A phenylalanine lay at the middle of the binding site on this archaeal RNA 2',3'-cyclic phosphodiesterase, with arginines and a lysine around the rim. A 72-residue minibinder was edited against this surface, each trial building on the running best. All structures and binding effects were predicted in silico, and none was measured.

Target sequence: MRVFIAMDIKSNAIKDNIIKKQKDILANINAKPIKAEQLHFTLMFLGEISDAMLESIKEKLNEIKFKPINVKYKGVGAFPNTRSARIIWIGVDEESSKELKKIAKMIEDKLASLGFTTDKEFTPHITILRVKNKVNCNNIISDEEFGEEILDEIKVKKSELRPSGPVYSDLFTIHAS

Starting binder: MERMSRAEALAFVRRFPNARLVEFEEASDGEYFAFQRGGYFYIYRYRDGEARLVFATDDGEDILYYFASLER

A model of the two together, with the target as the first chain:
């Protein structure tokens, strides 16, 4: 099964603000919007894993203790860069970024013995649009704010391949304490 | 013209230090596999006896969308 670890956007008001931003950008850029119910931070991509490996991952992740984090959604950016973007994303403020990096680091540390490691620094972001052909999107970069909420759940998600794109379901949840 | 198995894709990936196979799919134009090495992901297509790099990214979710777009 295909698996990744994420934190979902919860607030409907924030999702509505993001949907408005998607529509504004889509007026001038040909891209595929991410559905409101699929908006998330990806903390770690695990790829295809066995049922036995999933159980080992659950055991390690159950050792994680984390406090609820306040997340302020701020900024519009693009990867790999704004001149030739593949994705357009919403960021977070600096303090929220530090908290999300701590959570991502805790996950990496717990799963390292199972072979899940990276040497790339985690950049917290929410993908909101995927472009089919790379586009210049310099005019969409901003420090716009999209709201603030408390996040208190880490999700292990299954991804299923569909012609219309991946479909996600929740396999396991770690709650903040 | 032989097809690549998942086991053969794994053997290919083992040639790279600290690489982990993250995806394997059979498509109409060959077999595709992806592996992670460090902070990057690499997608190869096997066709006509040759595995060729076709995509690289630092975003693991790109793997999901790339493989979802493959024609079976």
């Amino acid at each position: 099964m295909r698996v990744f670890i994420a934190m979902d956007i919860k607030s409907n008001a924030i999702k509505d603000n993001i949907i408005k931003k998607q529509k504004d950008i889509l007026a001038n850029i040909n891209a595929k919007p991410i559905k409101a119910e699929q908006l998330h931070f990806t903390l770690m991509f695990l790829g295809e894993i066995s049922d036995a490996m999933l159980e080992s991952i659950k055991e390690k992740l159950n050792e994680i203790k984390f406090k609820p984090i306040n997340v302020k959604y701020k900024g519009v950016g693009a990867f790999p860069n704004t001149r030739s973007a593949r994705i357009i994303w919403i960021g977070v403020d600096e303090e929220s970024s530090k908290e999300l990096k701590k959570i991502a680091k805790m996950i990496e540390d717990k799963l390292a013995s199972l072979g899940f490691t990276t040497d790339k620094e985690f950049t917290p972001h929410i993908t909101i649009l995927r472009v089919k052909n790379k586009v210049n999107c310099n005019n969409i970069i901003s420090d716009e704010e999209f709201g603030e909420e408390i996040l208190d759940e880490i999700k292990v998600k299954k991804s299923e391949l569909r012609p219309s794109g991946p479909v996600y379901s929740d396999l396991f949840t770690i709650h903040a304490s | 013209m032989e097809r690549m198995s998942r086991a053969e894709a794994l053997a290919f990936v083992r040639r790279f230090p600290n690489a982990r196979l993250v995806e394997f799919e059979e498509a109409s134009d060959g077999e595709y596999f992806a592996f992670q090495r460090g902070g990057y992901f690499y997608i190869y297509r096997y066709r006509d006896g040759e595995a060729r790099l076709v995509f690289a990214t630092d975003d693991g979710e790109d793997i999901l969308y790339y493989f979802a777009s493959l024609e079976r």

That phenylalanine was the target's F45. The starting binder met it with V22 from strand 1, F41 from strand 3, and I63 and L64 from helix 2. Acidic binder residues faced the target's R2, R86, K120 and R130.

## Trial 1

E23Q+I63G gave a large predicted loss. On strand 1, E23 had formed a salt bridge with the target's R2 while lying near the like-charged E48. On helix 2, I63 had rested against the target's F45. The variant could not be placed reliably. Glycine removes a hydrophobic side chain and tends to destabilize helices, which is a plausible cause, although neither edit was tested alone.

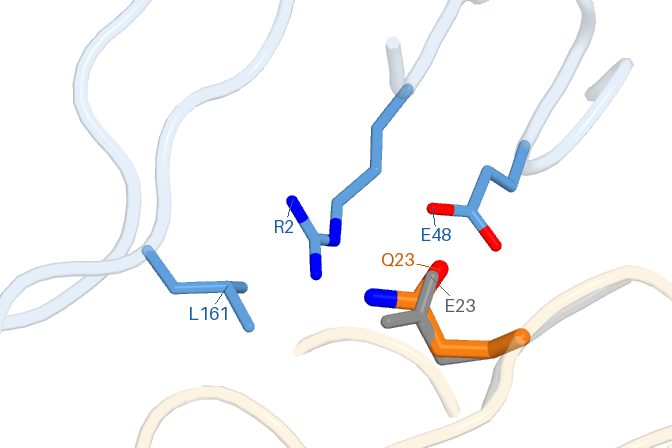
E23Q laid onto the earlier pose near target R2, E48 and L161, with the old side chain gray, the new one orange and target residues blue. Dashes in these pictures mark polar contacts in a single prediction; the text goes by what most predictions agree on, which may be fewer bonds.

## Trial 2

R6E+L64M was strongly disfavored by the calculation, and no dependable binding mode emerged. R6, on helix 1, had paired with the target's E48, so glutamate would replace attraction with repulsion. L64, on helix 2, had nestled among the target's R2, F4, F45, S159 and P166. Methionine is also hydrophobic, but its longer, flexible chain may have suited that pocket less well.

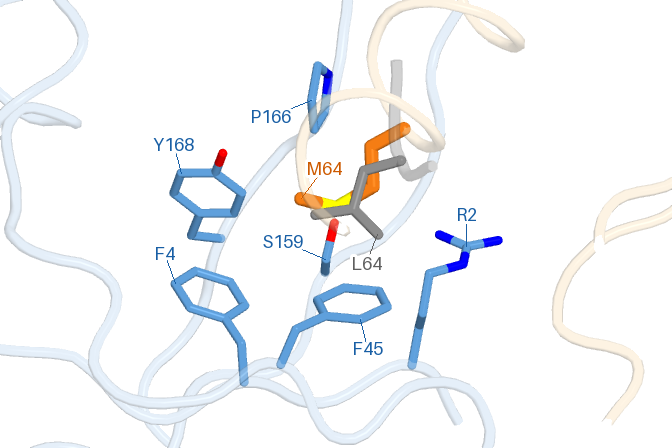
L64M among target R2, F4, F45, S159, P166 and Y168.

## Trial 3

The predicted effect of R20K+A68L was strongly negative. R20, on strand 1, had hydrogen-bonded to the backbone of the target's L46 and lain against F116. A68, on helix 2, had sat against the target's G165. The variant's pose was uncertain. Lysine keeps the charge but lacks arginine's flat hydrogen-bonding group, and leucine may have been too bulky so near the target's backbone.

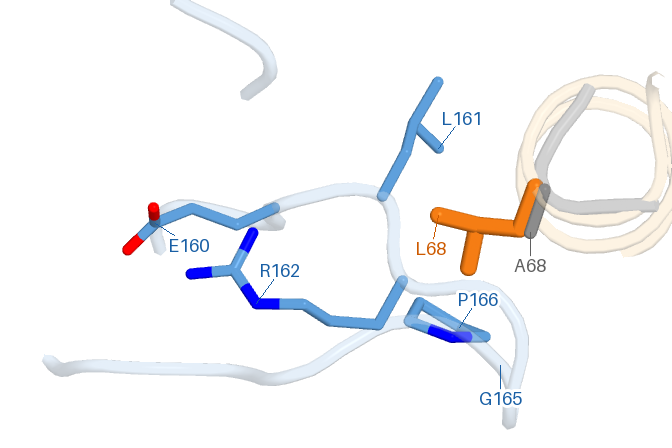
A68L laid onto the earlier pose beside target L161, R162, G165 and P166.

## Trial 4

G38R+F55D was expected to make a stronger binder and became the running best. On strand 4, F55 had only grazed the target's R86, whereas D55 formed a salt bridge with it. Loop position 38 made little contact with the target's D119 region as either glycine or arginine.

Elsewhere, the binder's E61 gained a hydrogen bond to the target's Y168, and its L64 and A68 reached the target's L161. The binder's G39 lost a backbone hydrogen bond to the target's D119, and its R72 no longer lay near the like-charged target R2. The new salt bridge was an appealing explanation, but the edits were not separated.

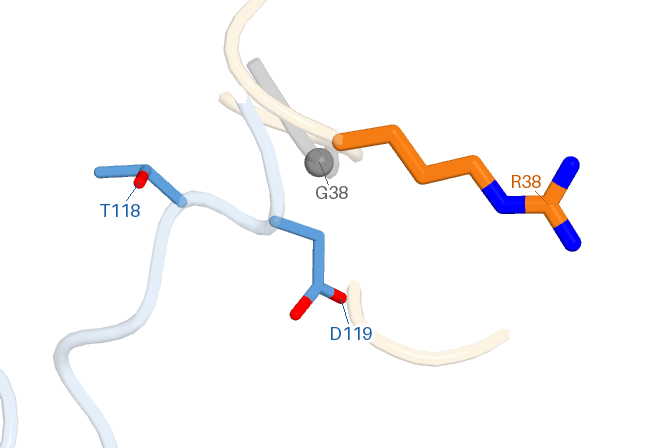
G38R beside target T118 and D119.

## Trial 5

R6K+Y65L was predicted to be highly deleterious, and the model found no convincing placement. On helix 1, lysine preserved the charge that R6 had offered the target's E48, though with less reach. On helix 2, Y65 had lain against the target's R130 and P166. Aromatic rings stack well on arginine and proline, and leucine may have been a poor substitute for that flat face.

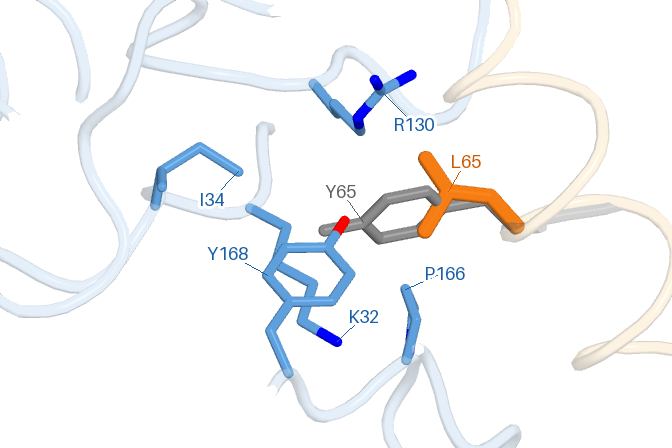
Y65L laid onto the earlier pose near target K32, I34, R130, P166 and Y168.

## Trial 6

G60W+L64V, both on helix 2, produced a large predicted loss. G60 had hardly reached the target, while W60 pressed against its F4, T42, F45 and Y168 and hydrogen-bonded to T42. The shorter V64 kept the target's R2 and P166 but let go of F45, S159 and L161.

The binder's Y65 picked up the target's K32, but its R6 and V22 lost their bonds to the target's E48, and its E25 lost a salt bridge to the target's R2. The tryptophan may have wedged the binder out of position, buying local contacts at the expense of others.

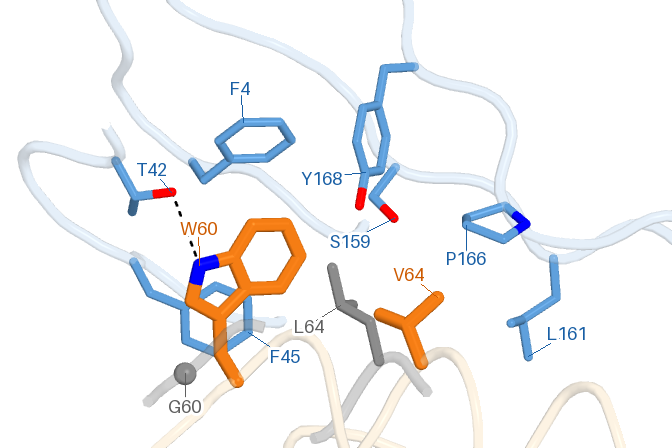
G60W+L64V among target F4, T42, F45, L161, P166 and Y168.

## Trial 7

V22I+F67L was expected to make a weaker binder. On strand 1, I22 still touched the target's F45 but lacked the backbone hydrogen bond that V22 had made with the target's E48. On helix 2, position 67 only brushed the target's L161 before and after. The binder's L64 lost the target's S159, while its Y65 gained the target's K32. The extra carbon at position 22 may have nudged the backbones apart.

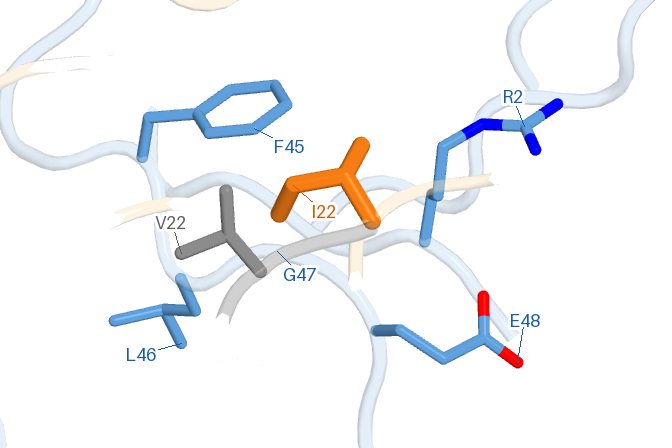
V22I near target F45, L46, G47 and E48.

## Trial 8

F41Y+S69K was favored by the calculation, and both edits were carried forward. On strand 3, Y41 leaned on the target's F45 as F41 had, preserving the aromatic contact. Position 69, on helix 2, had no consistent contact with the target as serine or lysine. The contacts did not explain the predicted gain.

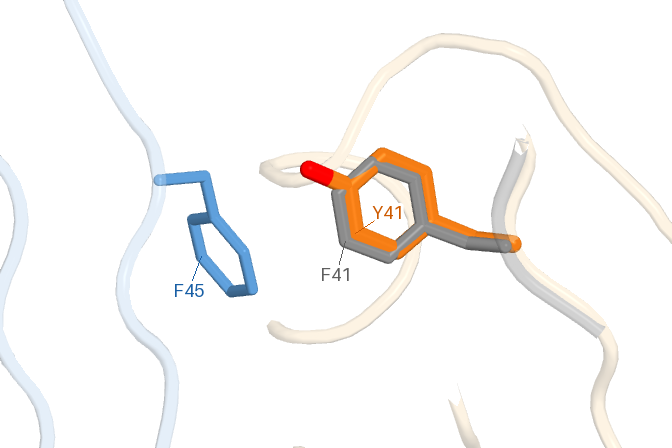
F41Y beside target F45.

## Trial 9

With V22W+R38N, the predicted effect was strongly negative, and the binder's position was unresolved. V22 had combined contact with the target's F45 and a backbone bond to E48, an arrangement that probably left little room for tryptophan. In the running best, the binder's loop residue R38 had by now formed a salt bridge with the target's D119, which neutral asparagine could not reproduce.

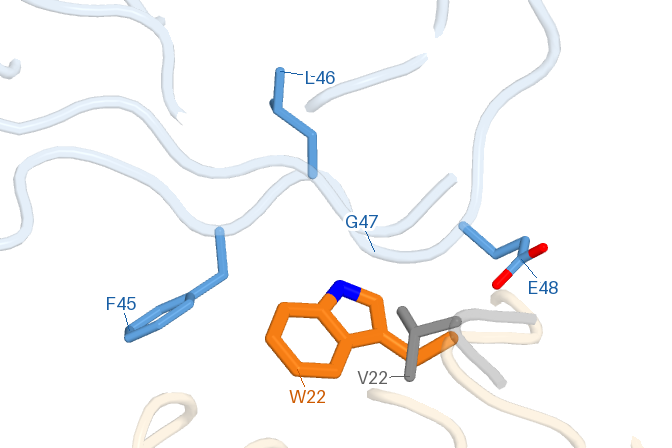
V22W near target F45, L46, G47 and E48.

## Trial 10

The calculation heavily disfavored D59I+E61W and offered no trustworthy complex. D59, in the loop before helix 2, had formed a salt bridge with the target's R130. E61, on that helix, had hydrogen-bonded to the target's H40, T42 and Y168. Both carboxylates became hydrophobic side chains, probably a mismatch for these polar partners.

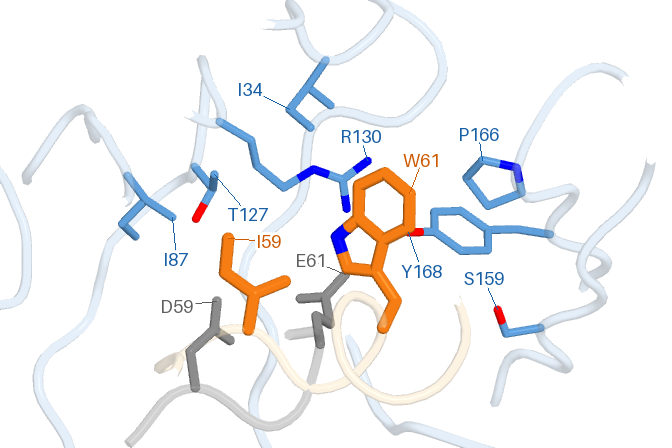
D59I+E61W near target I87, T127, R130 and Y168.

## Trial 11

R20V+Y65W was expected to make a far weaker binder, and its docking was unreliable. In the running best, R20 had hydrogen-bonded to the backbone of the target's F45 and L46 and rested on L46 and F116. A valine side chain cannot make such bonds. Tryptophan kept position 65 aromatic but may not have fitted where tyrosine had met the target's R130 and P166.

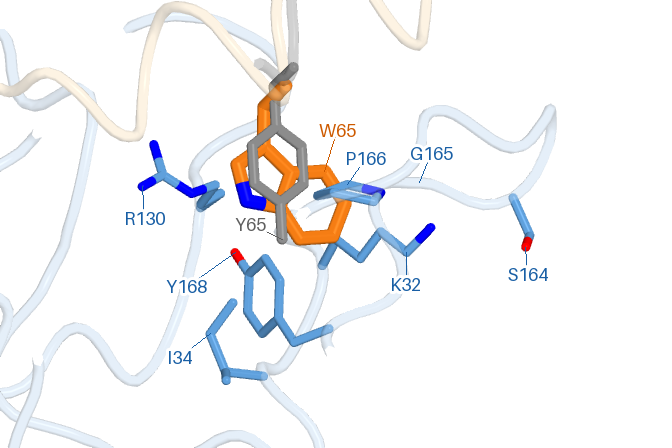
Y65W near target K32, I34, R130, P166 and Y168.

## Trial 12

E23R+A68I brought a large predicted loss, with no credible pose to inspect. Arginine at position 23 would face the target's R2 with a like charge, although it might attract the target's E48. A68 had fitted against the target's L161 and G165. Isoleucine, like leucine earlier, may have crowded that spot.

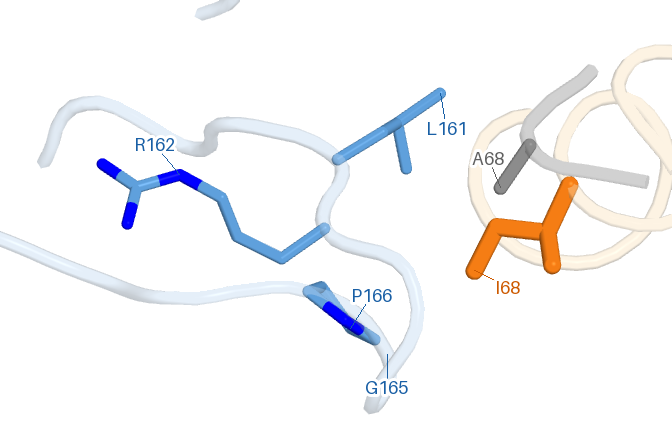
A68I beside target L161, R162, G165 and P166.

## Trial 13

F24R+E61D was predicted to be strongly deleterious, and the complex could not be modelled with confidence. F24, on strand 1, had made only glancing contact with the target's E48, so its replacement may have mattered more to the binder's own fold. Aspartate kept the charge of E61 but, being a carbon shorter, may have struggled to reach the target's H40, T42 and Y168.

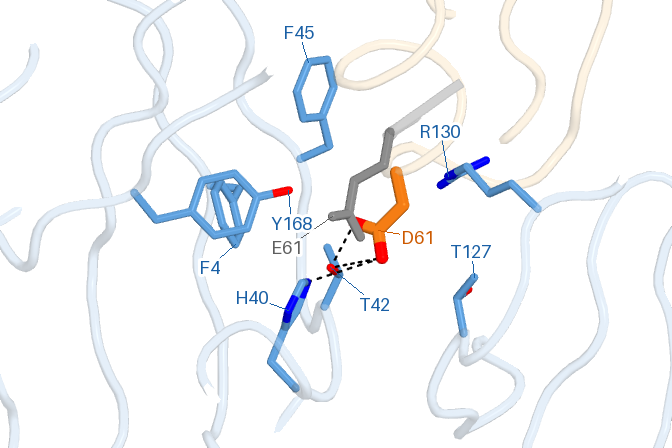
E61D near target H40, T42, F45 and Y168.

## Trial 14

For R20M+D59S, the predicted effect was strongly negative, and the binding mode was in doubt. Methionine could imitate the nonpolar stem of R20 against the target's L46 and F116, but not its hydrogen bonds to the target's backbone. Serine kept loop position 59 polar while removing the charge that had paired with the target's R130. Either change could have been responsible.

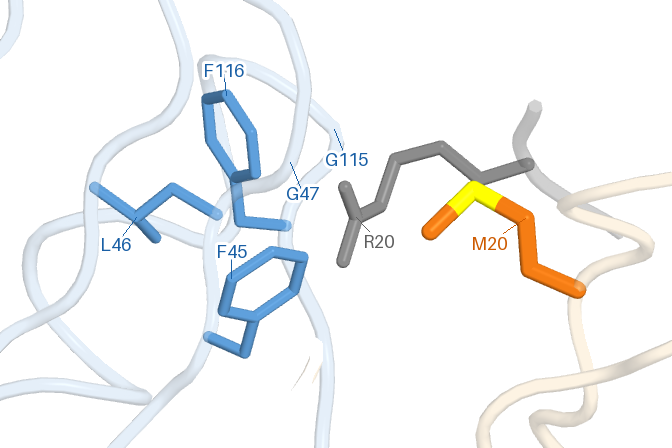
R20M near target F45, L46, G47 and F116.

## Trial 15

E23N+L64Q was sharply disfavored by the calculation. N23 lost the salt bridge to the target's R2 and only skimmed R2 and E48. Q64 retained the target's F45 and hydrogen-bonded to S159, but gave up leucine's contacts with R2, L161 and P166. The binder's E61 also lost its bond to the target's Y168. The new hydrogen bond probably did not repay placing an amide in a largely hydrophobic pocket.

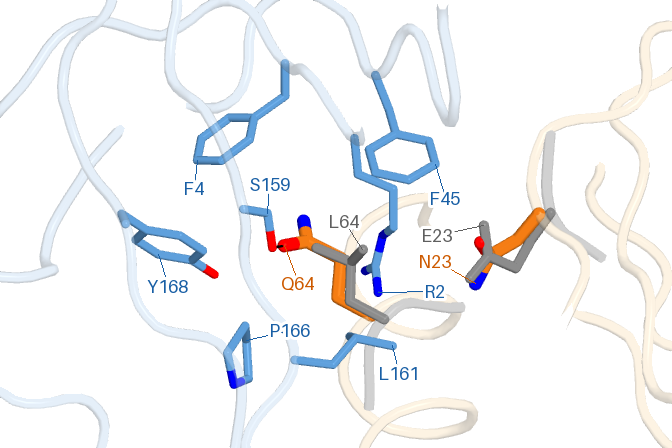
E23N+L64Q near target R2, F45, S159, L161 and P166.

## Trial 16

E23L+D58E was predicted to be beneficial, and both edits were kept. L23 lay against the target's R2 and E48, giving up the salt bridge to the former but ending the like-charge encounter with the latter. Leucine may have suited the nonpolar stems of this oppositely charged pair. Loop residue E58 kept the salt bridge to the target's K120 but lost the backbone hydrogen bond that D58 had made to it. The binder's L64 also gained the target's Y168, and its Y65 gained the target's K32. Neither edit could be credited alone.

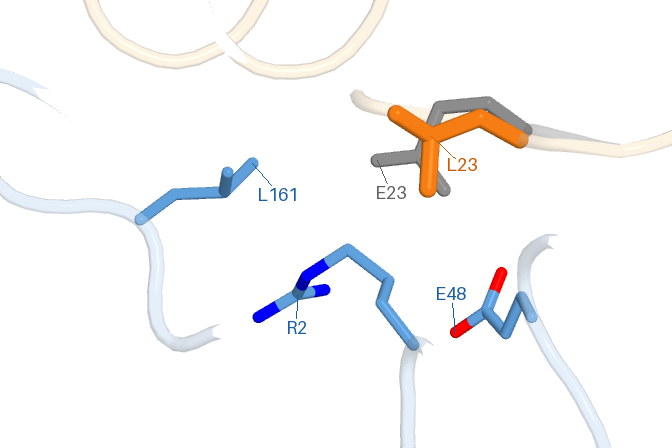
E23L beside target R2, E48 and L161.

## The overall best

The design from trial 16 carried E23L+G38R+F41Y+F55D+D58E+S69K. It was expected to be a far stronger binder than the start, and its interface was predicted with confidence.

Final binder: MERMSRAEALAFVRRFPNARLVLFEEASDGEYFAFQRRGYYYIYRYRDGEARLVDATEDGEDILYYFAKLER

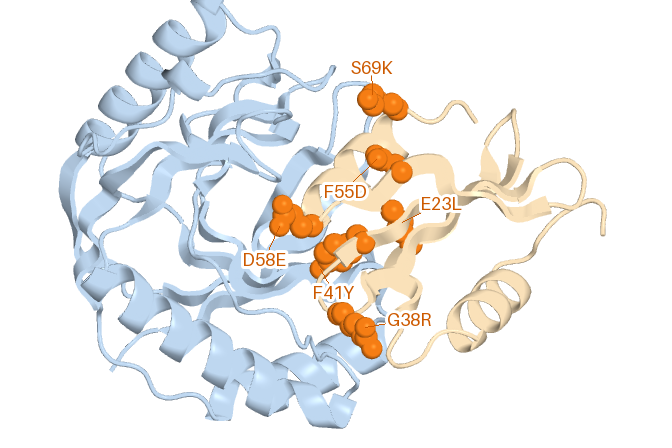
The final complex, with the target pale blue, the binder pale orange and side chains that differ from the start as orange spheres.

## What the target wanted

The predictions favored a closely fitted hydrophobic center, with the binder's V22, Y41 and L64 around the target's F45. Along helix 2, they favored a full-length glutamate at 61 for the target's H40, T42 and Y168, tyrosine at 65 against its R130 and P166, and a small residue at 68 beside its G165.

At the rim, the favored design paired binder acids with target bases: E25 with R2, D55 with R86, E58 with K120, D59 with R130, and D62 with both R86 and R130. On strand 1, it kept arginine at 20 to bond with the target's backbone and used leucine at 23, between opposite target charges.

Because edits came in pairs, these single-position preferences remained inferences. The predictions disfavored variants that added bulk at binder positions 22, 60 or 68, stripped the side chain from 63, removed the acid at 59, or replaced R6, R20, E61, L64 or Y65, even with a close chemical relative.